Interviewer: What is the target, and where does the binder sit?

Designer: It is an RNA-binding S4 domain-containing protein from Bursaphelenchus, possibly just one domain of it. The site combines strands with loops bearing several aromatic residues. An 85-residue minibinder meets it mainly through helices 3 and 4.

Interviewer: The target sequence is: MSRSFLSNLFLPQTSKFRYYAKEVEFSVPKEITIKVPSRRLDTVLKRTSNIGTTALEKSLSRGLIRVNYEVFNKKSYNVEPGDIIELWLAPLQDNVDLAKVHNVEVVDYEIKPDNYHILVQVDKELVVQNWRREEV

The starting binder is: MKKSKEEILEAGRRVVELLEEAIASGVEEYEEPRAELKKAVEAGDIEKAKEAVKEVLNVYLAASKPNQKIEMAAIKFGQYVKANQ

Predicted starting complex, target first:
Amino acid sequence: MSRSFLSNLFLPQTSKFRYYAKEVEFSVPKEITIKVPSRRLDTVLKRTSNIGTTALEKSLSRGLIRVNYEVFNKKSYNVEPGDIIELWLAPLQDNVDLAKVHNVEVVDYEIKPDNYHILVQVDKELVVQNWRREEV
Amino acid sequence: MKKSKEEILEAGRRVVELLEEAIASGVEEYEEPRAELKKAVEAGDIEKAKEAVKEVLNVYLAASKPNQKIEMAAIKFGQYVKANQ
Repeated sequence: MSRSFLSNLFLPQTSKFRYYAKEVEFSVPKEITIKVPSRRLDTVLKRTSNIGTTALEKSLSRGLIRVNYEVFNKKSYNVEPGDIIELWLAPLQDNVDLAKVHNVEVVDYEIKPDNYHILVQVDKELVVQNWRREEV
Repeated sequence: MKKSKEEILEAGRRVVELLEEAIASGVEEYEEPRAELKKAVEAGDIEKAKEAVKEVLNVYLAASKPNQKIEMAAIKFGQYVKANQ
């Protein structure tokens, strides 16, 4: 009897579907080639965002940077094709279960005589599940 | 960069694969959106696939065992659809 009454099941499903669907508008990442002296994580993050060295070091120490979905603190890590790099920015104002991240996907790179040409896809404010929120 | 219909459908198939793995591990809540997504992708129906992926994201947010690969695959599908517009 109660399992066949759809109002309770419909209400929770409708609320969750409407909320996430309204909050997540898919952005188109920008595909760019950066020309950099190294493939280091810190170099890539500084070139793809406006973060300075001090703010980057703080973000690393606070666990705000993930590589391939794991918190990562080695700024000298050389990125590889397929790597997903996230810099956590802020929770969404109206839903702390979601957050904005600066997202960089490493597509490929070429070694040049004096530098690297790294092809990346950048989304400066991608909305994802708030992975810092899970610690609460 | 604009994405072709085939690239969009391939991204949708990747989401289906990850959902099938999650269902096999016990996350039954994905079964309905997985079935809808698979049907839409096989039919080449991008609009129905888009609706199914939004439901995937809603189930993901409520899941007891979140799998960030599913979230990112679903987001990538949505970005490919947007880029085709």

What kind of evidence do we have?

Designer: All structures and binding outcomes here are computed predictions, with nothing measured. Each step is compared with the incumbent, the best design so far.

Interviewer: What happens with Leu57→Met, in the binder's helix 3?

Designer: It is predicted to weaken binding greatly. Leucine rests against the target's Tyr20 and Phe26, whereas the methionine variant has no reliable placement. A flexible, unbranched chain may fit those rings less well.

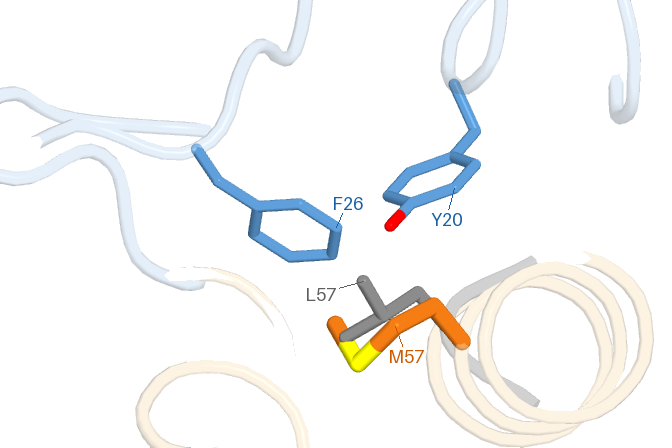
Binder mutation Leu57→Met, with the old side chain gray, the new one orange, and target Tyr20 and Phe26 blue. In every panel, a dashed line is a polar contact in that particular model; the text follows the consensus of the predictions, so the two can differ.

Interviewer: And Gly78→Leu, in helix 4?

Designer: That comes out far behind in the prediction. Glycine only grazes target Phe26, and with leucine the binding arrangement is uncertain. There may be little room for a side chain.

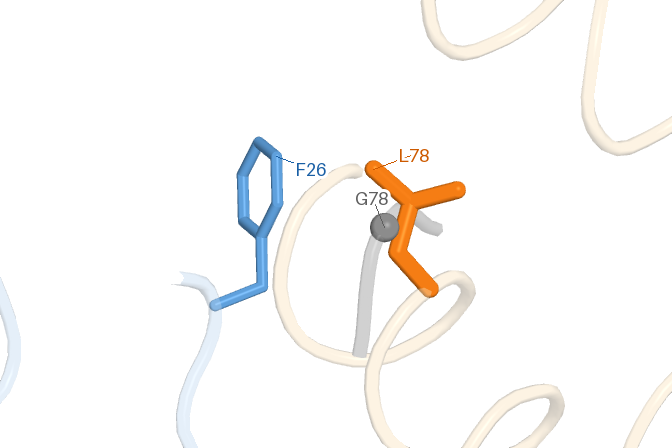
Binder Gly78→Leu beside target Phe26.

Interviewer: What about Gly78→Ile?

Designer: It is predicted to impair binding severely, again leaving no trustworthy docking. Moving the branch point doesn't help, consistent with crowding near target Phe26.

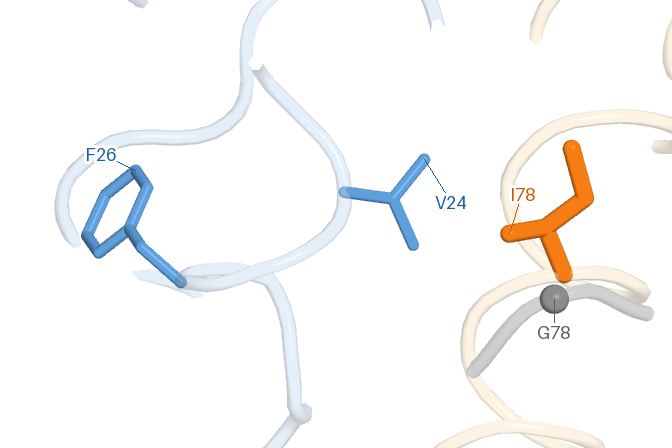
Binder Gly78→Ile with target Val24 and Phe26.

Interviewer: Met1→Val, in the binder's opening loop?

Designer: Predicted binding is essentially unchanged, so the incumbent stays. Methionine lies against target Glu31 and valine makes no lasting contact, suggesting that this interaction contributes little.

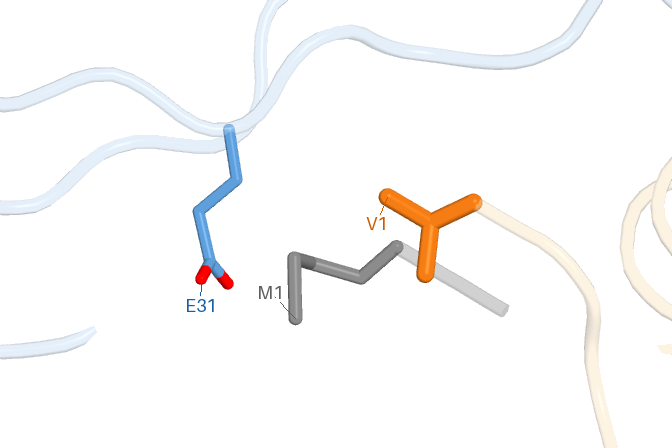
Binder Met1→Val with target Glu31.

Interviewer: How does Glu71→Leu fare in helix 4?

Designer: It is predicted to destabilize the complex greatly. Glutamate nestles against target Val128 and Gln129 and hydrogen-bonds to the latter's backbone. The variant's placement is uncertain, but a leucine side chain cannot make that bond, which may explain the loss.

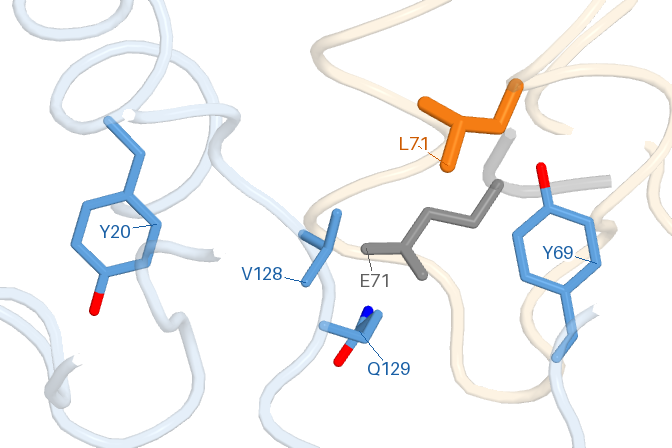
Binder Glu71→Leu among target Tyr20, Tyr69, Val128 and Gln129.

Interviewer: What does Leu57→Arg do?

Designer: It is predicted to diminish binding, though less drastically than methionine. No dependable arrangement replaces leucine's packing against target Tyr20 and Phe26. Since a charged residue costs less than methionine, greasiness alone seems insufficient here.

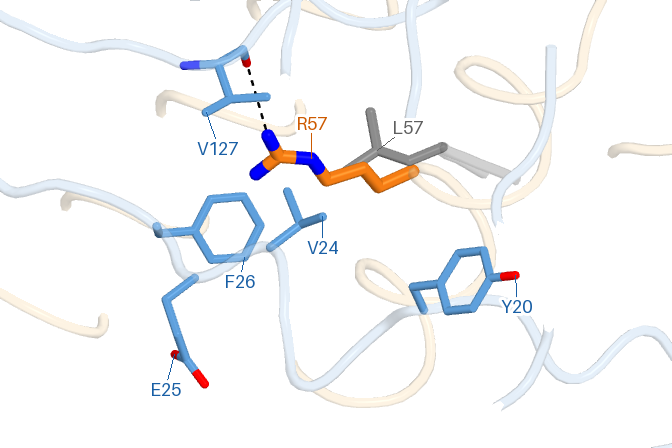
Binder Leu57→Arg with target Tyr20, Val24, Glu25, Phe26 and Val127.

Interviewer: And Gln68→Trp + Gly78→Trp, both in helix 4?

Designer: The pair comes out behind in the prediction. Glutamine touches target Tyr69 and glycine skims target Phe26, but the tryptophans cannot be placed reliably. The loss is milder than with leucine or isoleucine at 78, so bulk alone doesn't explain it, and the two mutations' effects can't be separated.

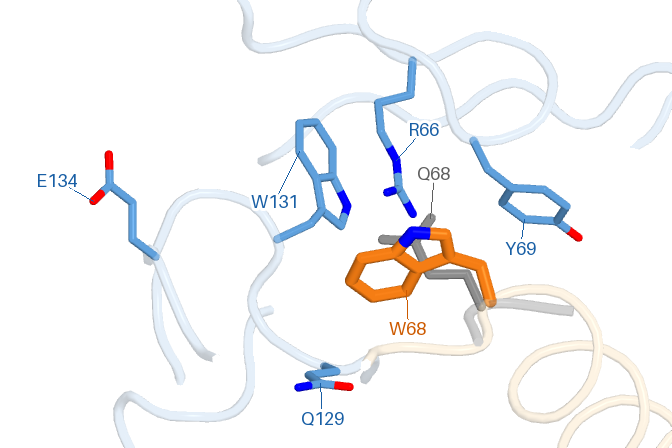
Binder Gln68→Trp with target Arg66, Tyr69, Gln129, Trp131 and Glu134.

Interviewer: Leu57→Phe + Lys82→Arg, spanning both helices?

Designer: Together they are predicted to weaken binding sharply. In the incumbent, leucine meets the target's aromatic pair and lysine leans on target Val28. The variant's contacts are unresolved, and this step cannot apportion the blame.

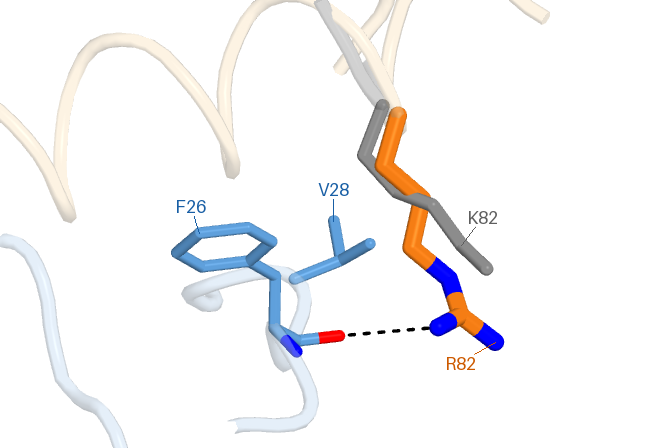
Binder Lys82→Arg near target Phe26 and Val28.

Interviewer: What about Leu57→Ile?

Designer: It falls far behind in the prediction, without a convincing bound position. Isoleucine matches leucine's size but branches nearer the backbone, so packing against target Tyr20 and Phe26 probably depends on shape.

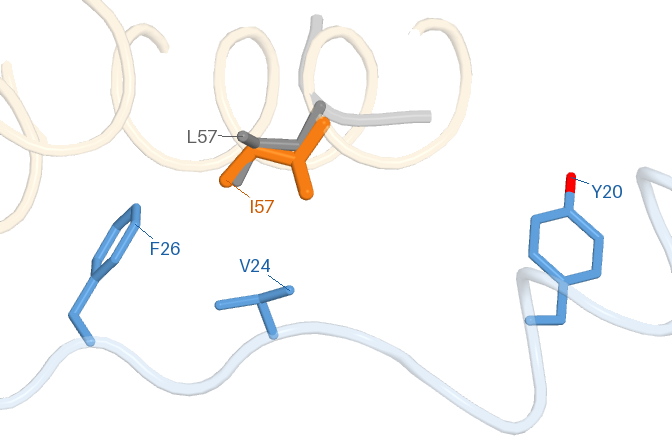
Binder Leu57→Ile with target Tyr20, Val24 and Phe26.

Interviewer: And Ala74→Leu, in helix 4?

Designer: That is predicted to impair binding heavily. Alanine just brushes target Phe26, and the leucine variant has no clear docking. Like Gly78 one helical turn away, this binder position may lack space.

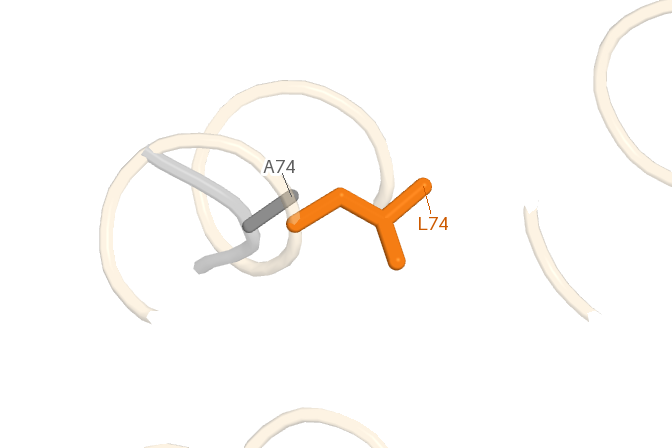
Binder Ala74→Leu, with no target residue near enough to draw.

Interviewer: How does Glu71→Ile compare with the incumbent?

Designer: It is predicted to destabilize the complex severely, and its geometry is doubtful. Like leucine, isoleucine cannot reproduce glutamate's hydrogen bond to the backbone of target Gln129, a plausible shared cause.

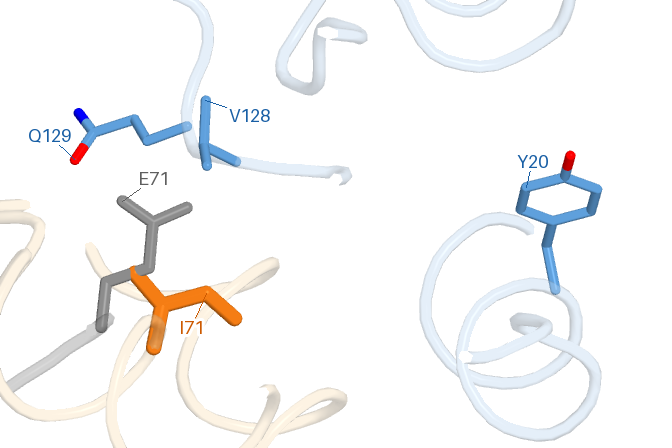
Binder Glu71→Ile with target Tyr20, Val128 and Gln129.

Interviewer: Leu57→Tyr?

Designer: The prediction puts it far behind, with no secure placement. A rigid ring tipped with a hydroxyl may not fit where leucine meets target Tyr20 and Phe26.

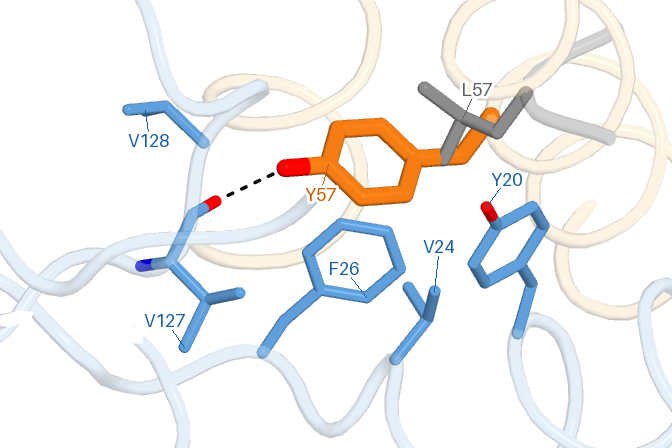
Binder Leu57→Tyr among target Tyr20, Val24, Phe26, Val127 and Val128.

Interviewer: What comes of Glu55→Lys + Glu71→Asp?

Designer: The combination is predicted to diminish binding greatly, leaving the new contacts uncertain. Binder Glu55, in helix 3, has no persistent target contact. Aspartate at 71 keeps the charge but may fall short of target Gln129's backbone, although the charge reversal at 55 could also matter.

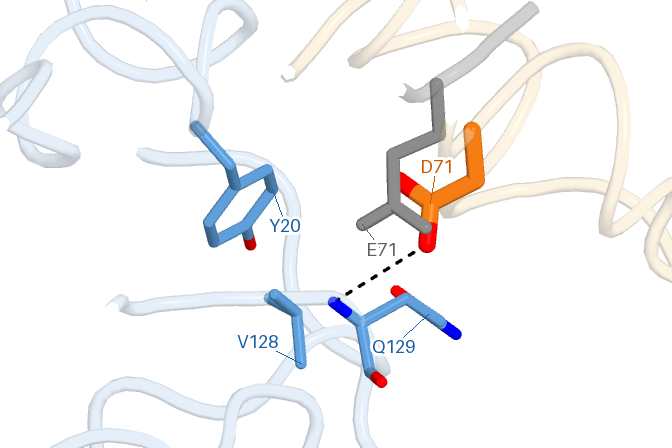
Binder Glu71→Asp with target Tyr20, Val128 and Gln129.

Interviewer: And Asn58→Met, in helix 3?

Designer: It is predicted to weaken binding drastically. Asparagine rests on target Phe17 and hydrogen-bonds to its backbone. The methionine variant finds no dependable position, perhaps because this loop's backbone needs a polar partner.

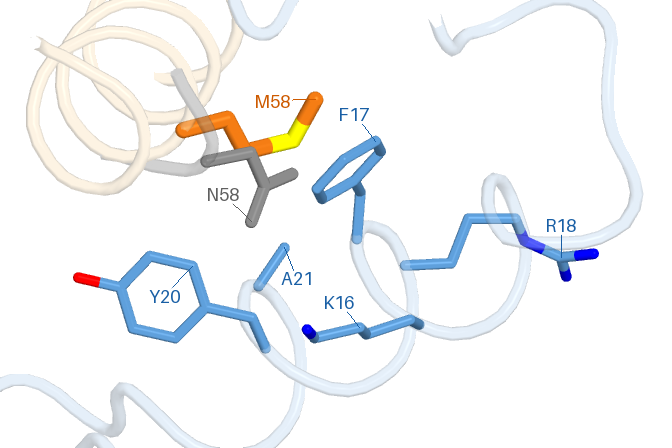
Binder Asn58→Met with target Lys16, Phe17, Arg18, Tyr20 and Ala21.

Interviewer: What about Asn58→Asp?

Designer: It is predicted to strengthen binding and becomes the incumbent. The contact with target Phe17 gives way to hydrogen bonds with the backbone of target Tyr20 and Ala21. Elsewhere, binder Leu61 gains packing against target Asp97. Aspartate keeps asparagine's size, and its carboxylate readily accepts hydrogen bonds from backbone NH groups, which probably suits this loop.

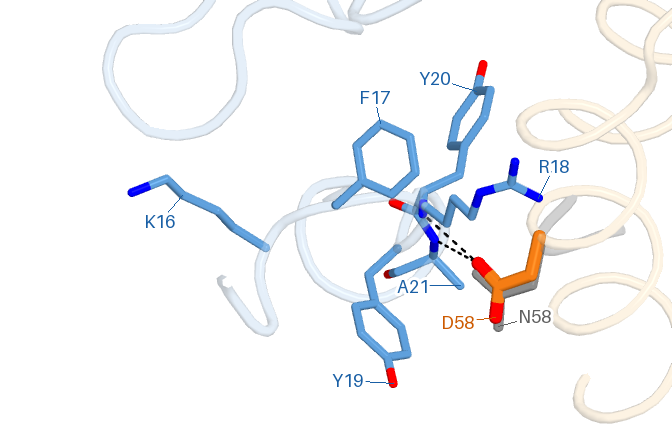
Binder Asn58→Asp beside the target stretch from Lys16 to Ala21.

Interviewer: With Asp58 in the binder, what does Leu57→Phe do?

Designer: It comes out far behind in the prediction. Leucine's contacts with target Tyr20 and Phe26 have no reliable replacement. Phenylalanine is thus disfavored even without the mutation at 82, possibly because its ring fits poorly.

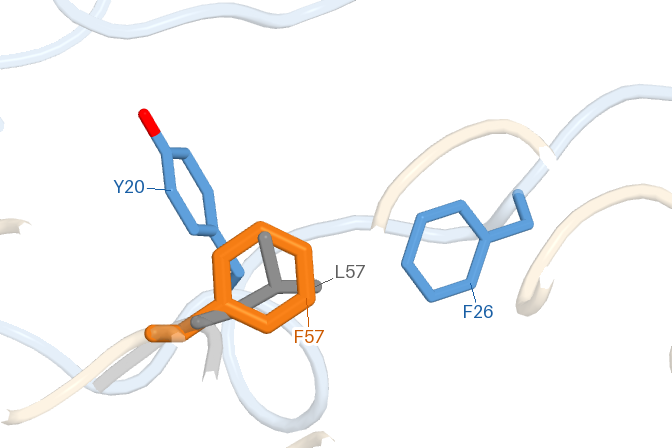
Binder Leu57→Phe with target Tyr20 and Phe26.

Interviewer: And Gln68→Tyr + Met72→Tyr, in helix 4?

Designer: This pair is predicted to boost binding, and both join Asp58 in the incumbent. The old residues each touch target Tyr69. Binder Tyr68 keeps that contact and adds packing and a hydrogen bond with target Arg66. Binder Tyr72 instead lies against target Ile84 and Glu105, hydrogen-bonding to the glutamate.

Meanwhile, binder Lys76 gains a hydrogen bond to target Gln121, and binder Ile75 loses contact with target Phe26. Tyrosine's ring and hydroxyl plausibly suit these partly greasy, partly charged strands, but neither mutation can be credited alone.

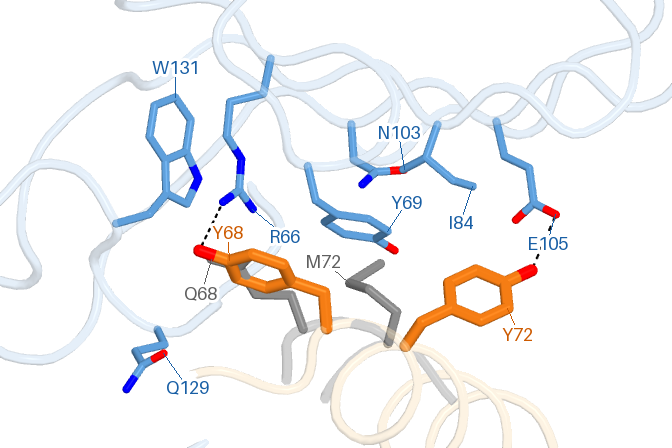
Binder Gln68→Tyr + Met72→Tyr with target residues including Arg66, Tyr69, Ile84 and Glu105.

Interviewer: What about Ala63→Ser, in the loop between those helices?

Designer: It is predicted to improve binding and is carried forward. Neither alanine nor serine keeps a consistent contact with the target, so the contacts don't explain the gain.

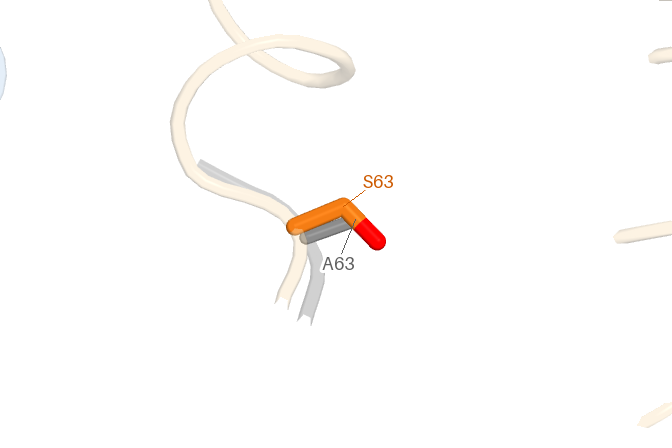
Binder Ala63→Ser, with no target residue near enough to draw.

Interviewer: Which design is best overall?

Designer: The one carrying Asn58→Asp + Ala63→Ser + Gln68→Tyr + Met72→Tyr. It comes out far ahead of the start in the prediction, with a confidently modelled interface.

Its sequence is: MKKSKEEILEAGRRVVELLEEAIASGVEEYEEPRAELKKAVEAGDIEKAKEAVKEVLDVYLASSKPNYKIEYAAIKFGQYVKANQ

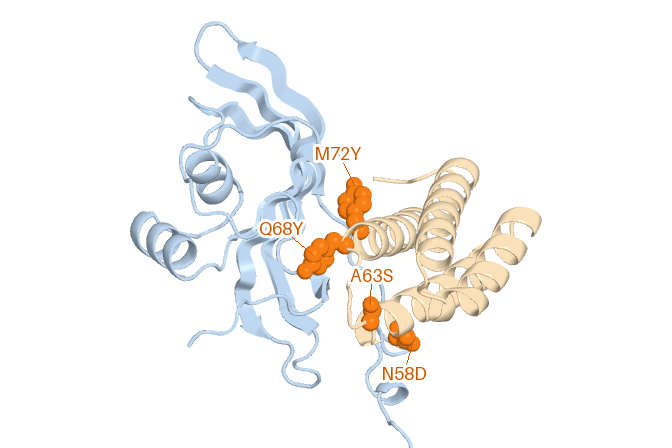
The whole final complex, with the target pale blue, the binder pale orange and the mutated side chains as orange spheres.

Interviewer: So what does this target want from a binder?

Designer: On helix 3, the predictions favor leucine at 57, which in the final model lies against target Tyr19, Tyr20 and Phe26. At 58 they favor a short carboxylate. Its partners shift within the same loop, ending as a salt bridge with target Arg18 and a hydrogen bond to target Tyr19's backbone. They also prefer serine to alanine at loop position 63.

On helix 4, they favor glutamate at 71, hydrogen-bonding to target Tyr19 and the backbone of target Gln129, and the tyrosine pair at 68 and 72, reaching target Arg66 and Glu105.

Other modelled supports are never varied alone. Binder Tyr60 and Leu61 meet target Gln129, and binder Lys76 forms a salt bridge with target Glu105. Binder Gln79 hydrogen-bonds to target Ser27 and Asp123, while binder Lys82 rests on target Glu25, Phe26 and Val28.

The predictions argue against replacing the binder's Leu57, even with close relatives, adding bulk at 74 or 78, or putting greasy side chains at 58 or 71. They favor a close fit of shape at the target's aromatic loop and polar partners for its exposed backbone.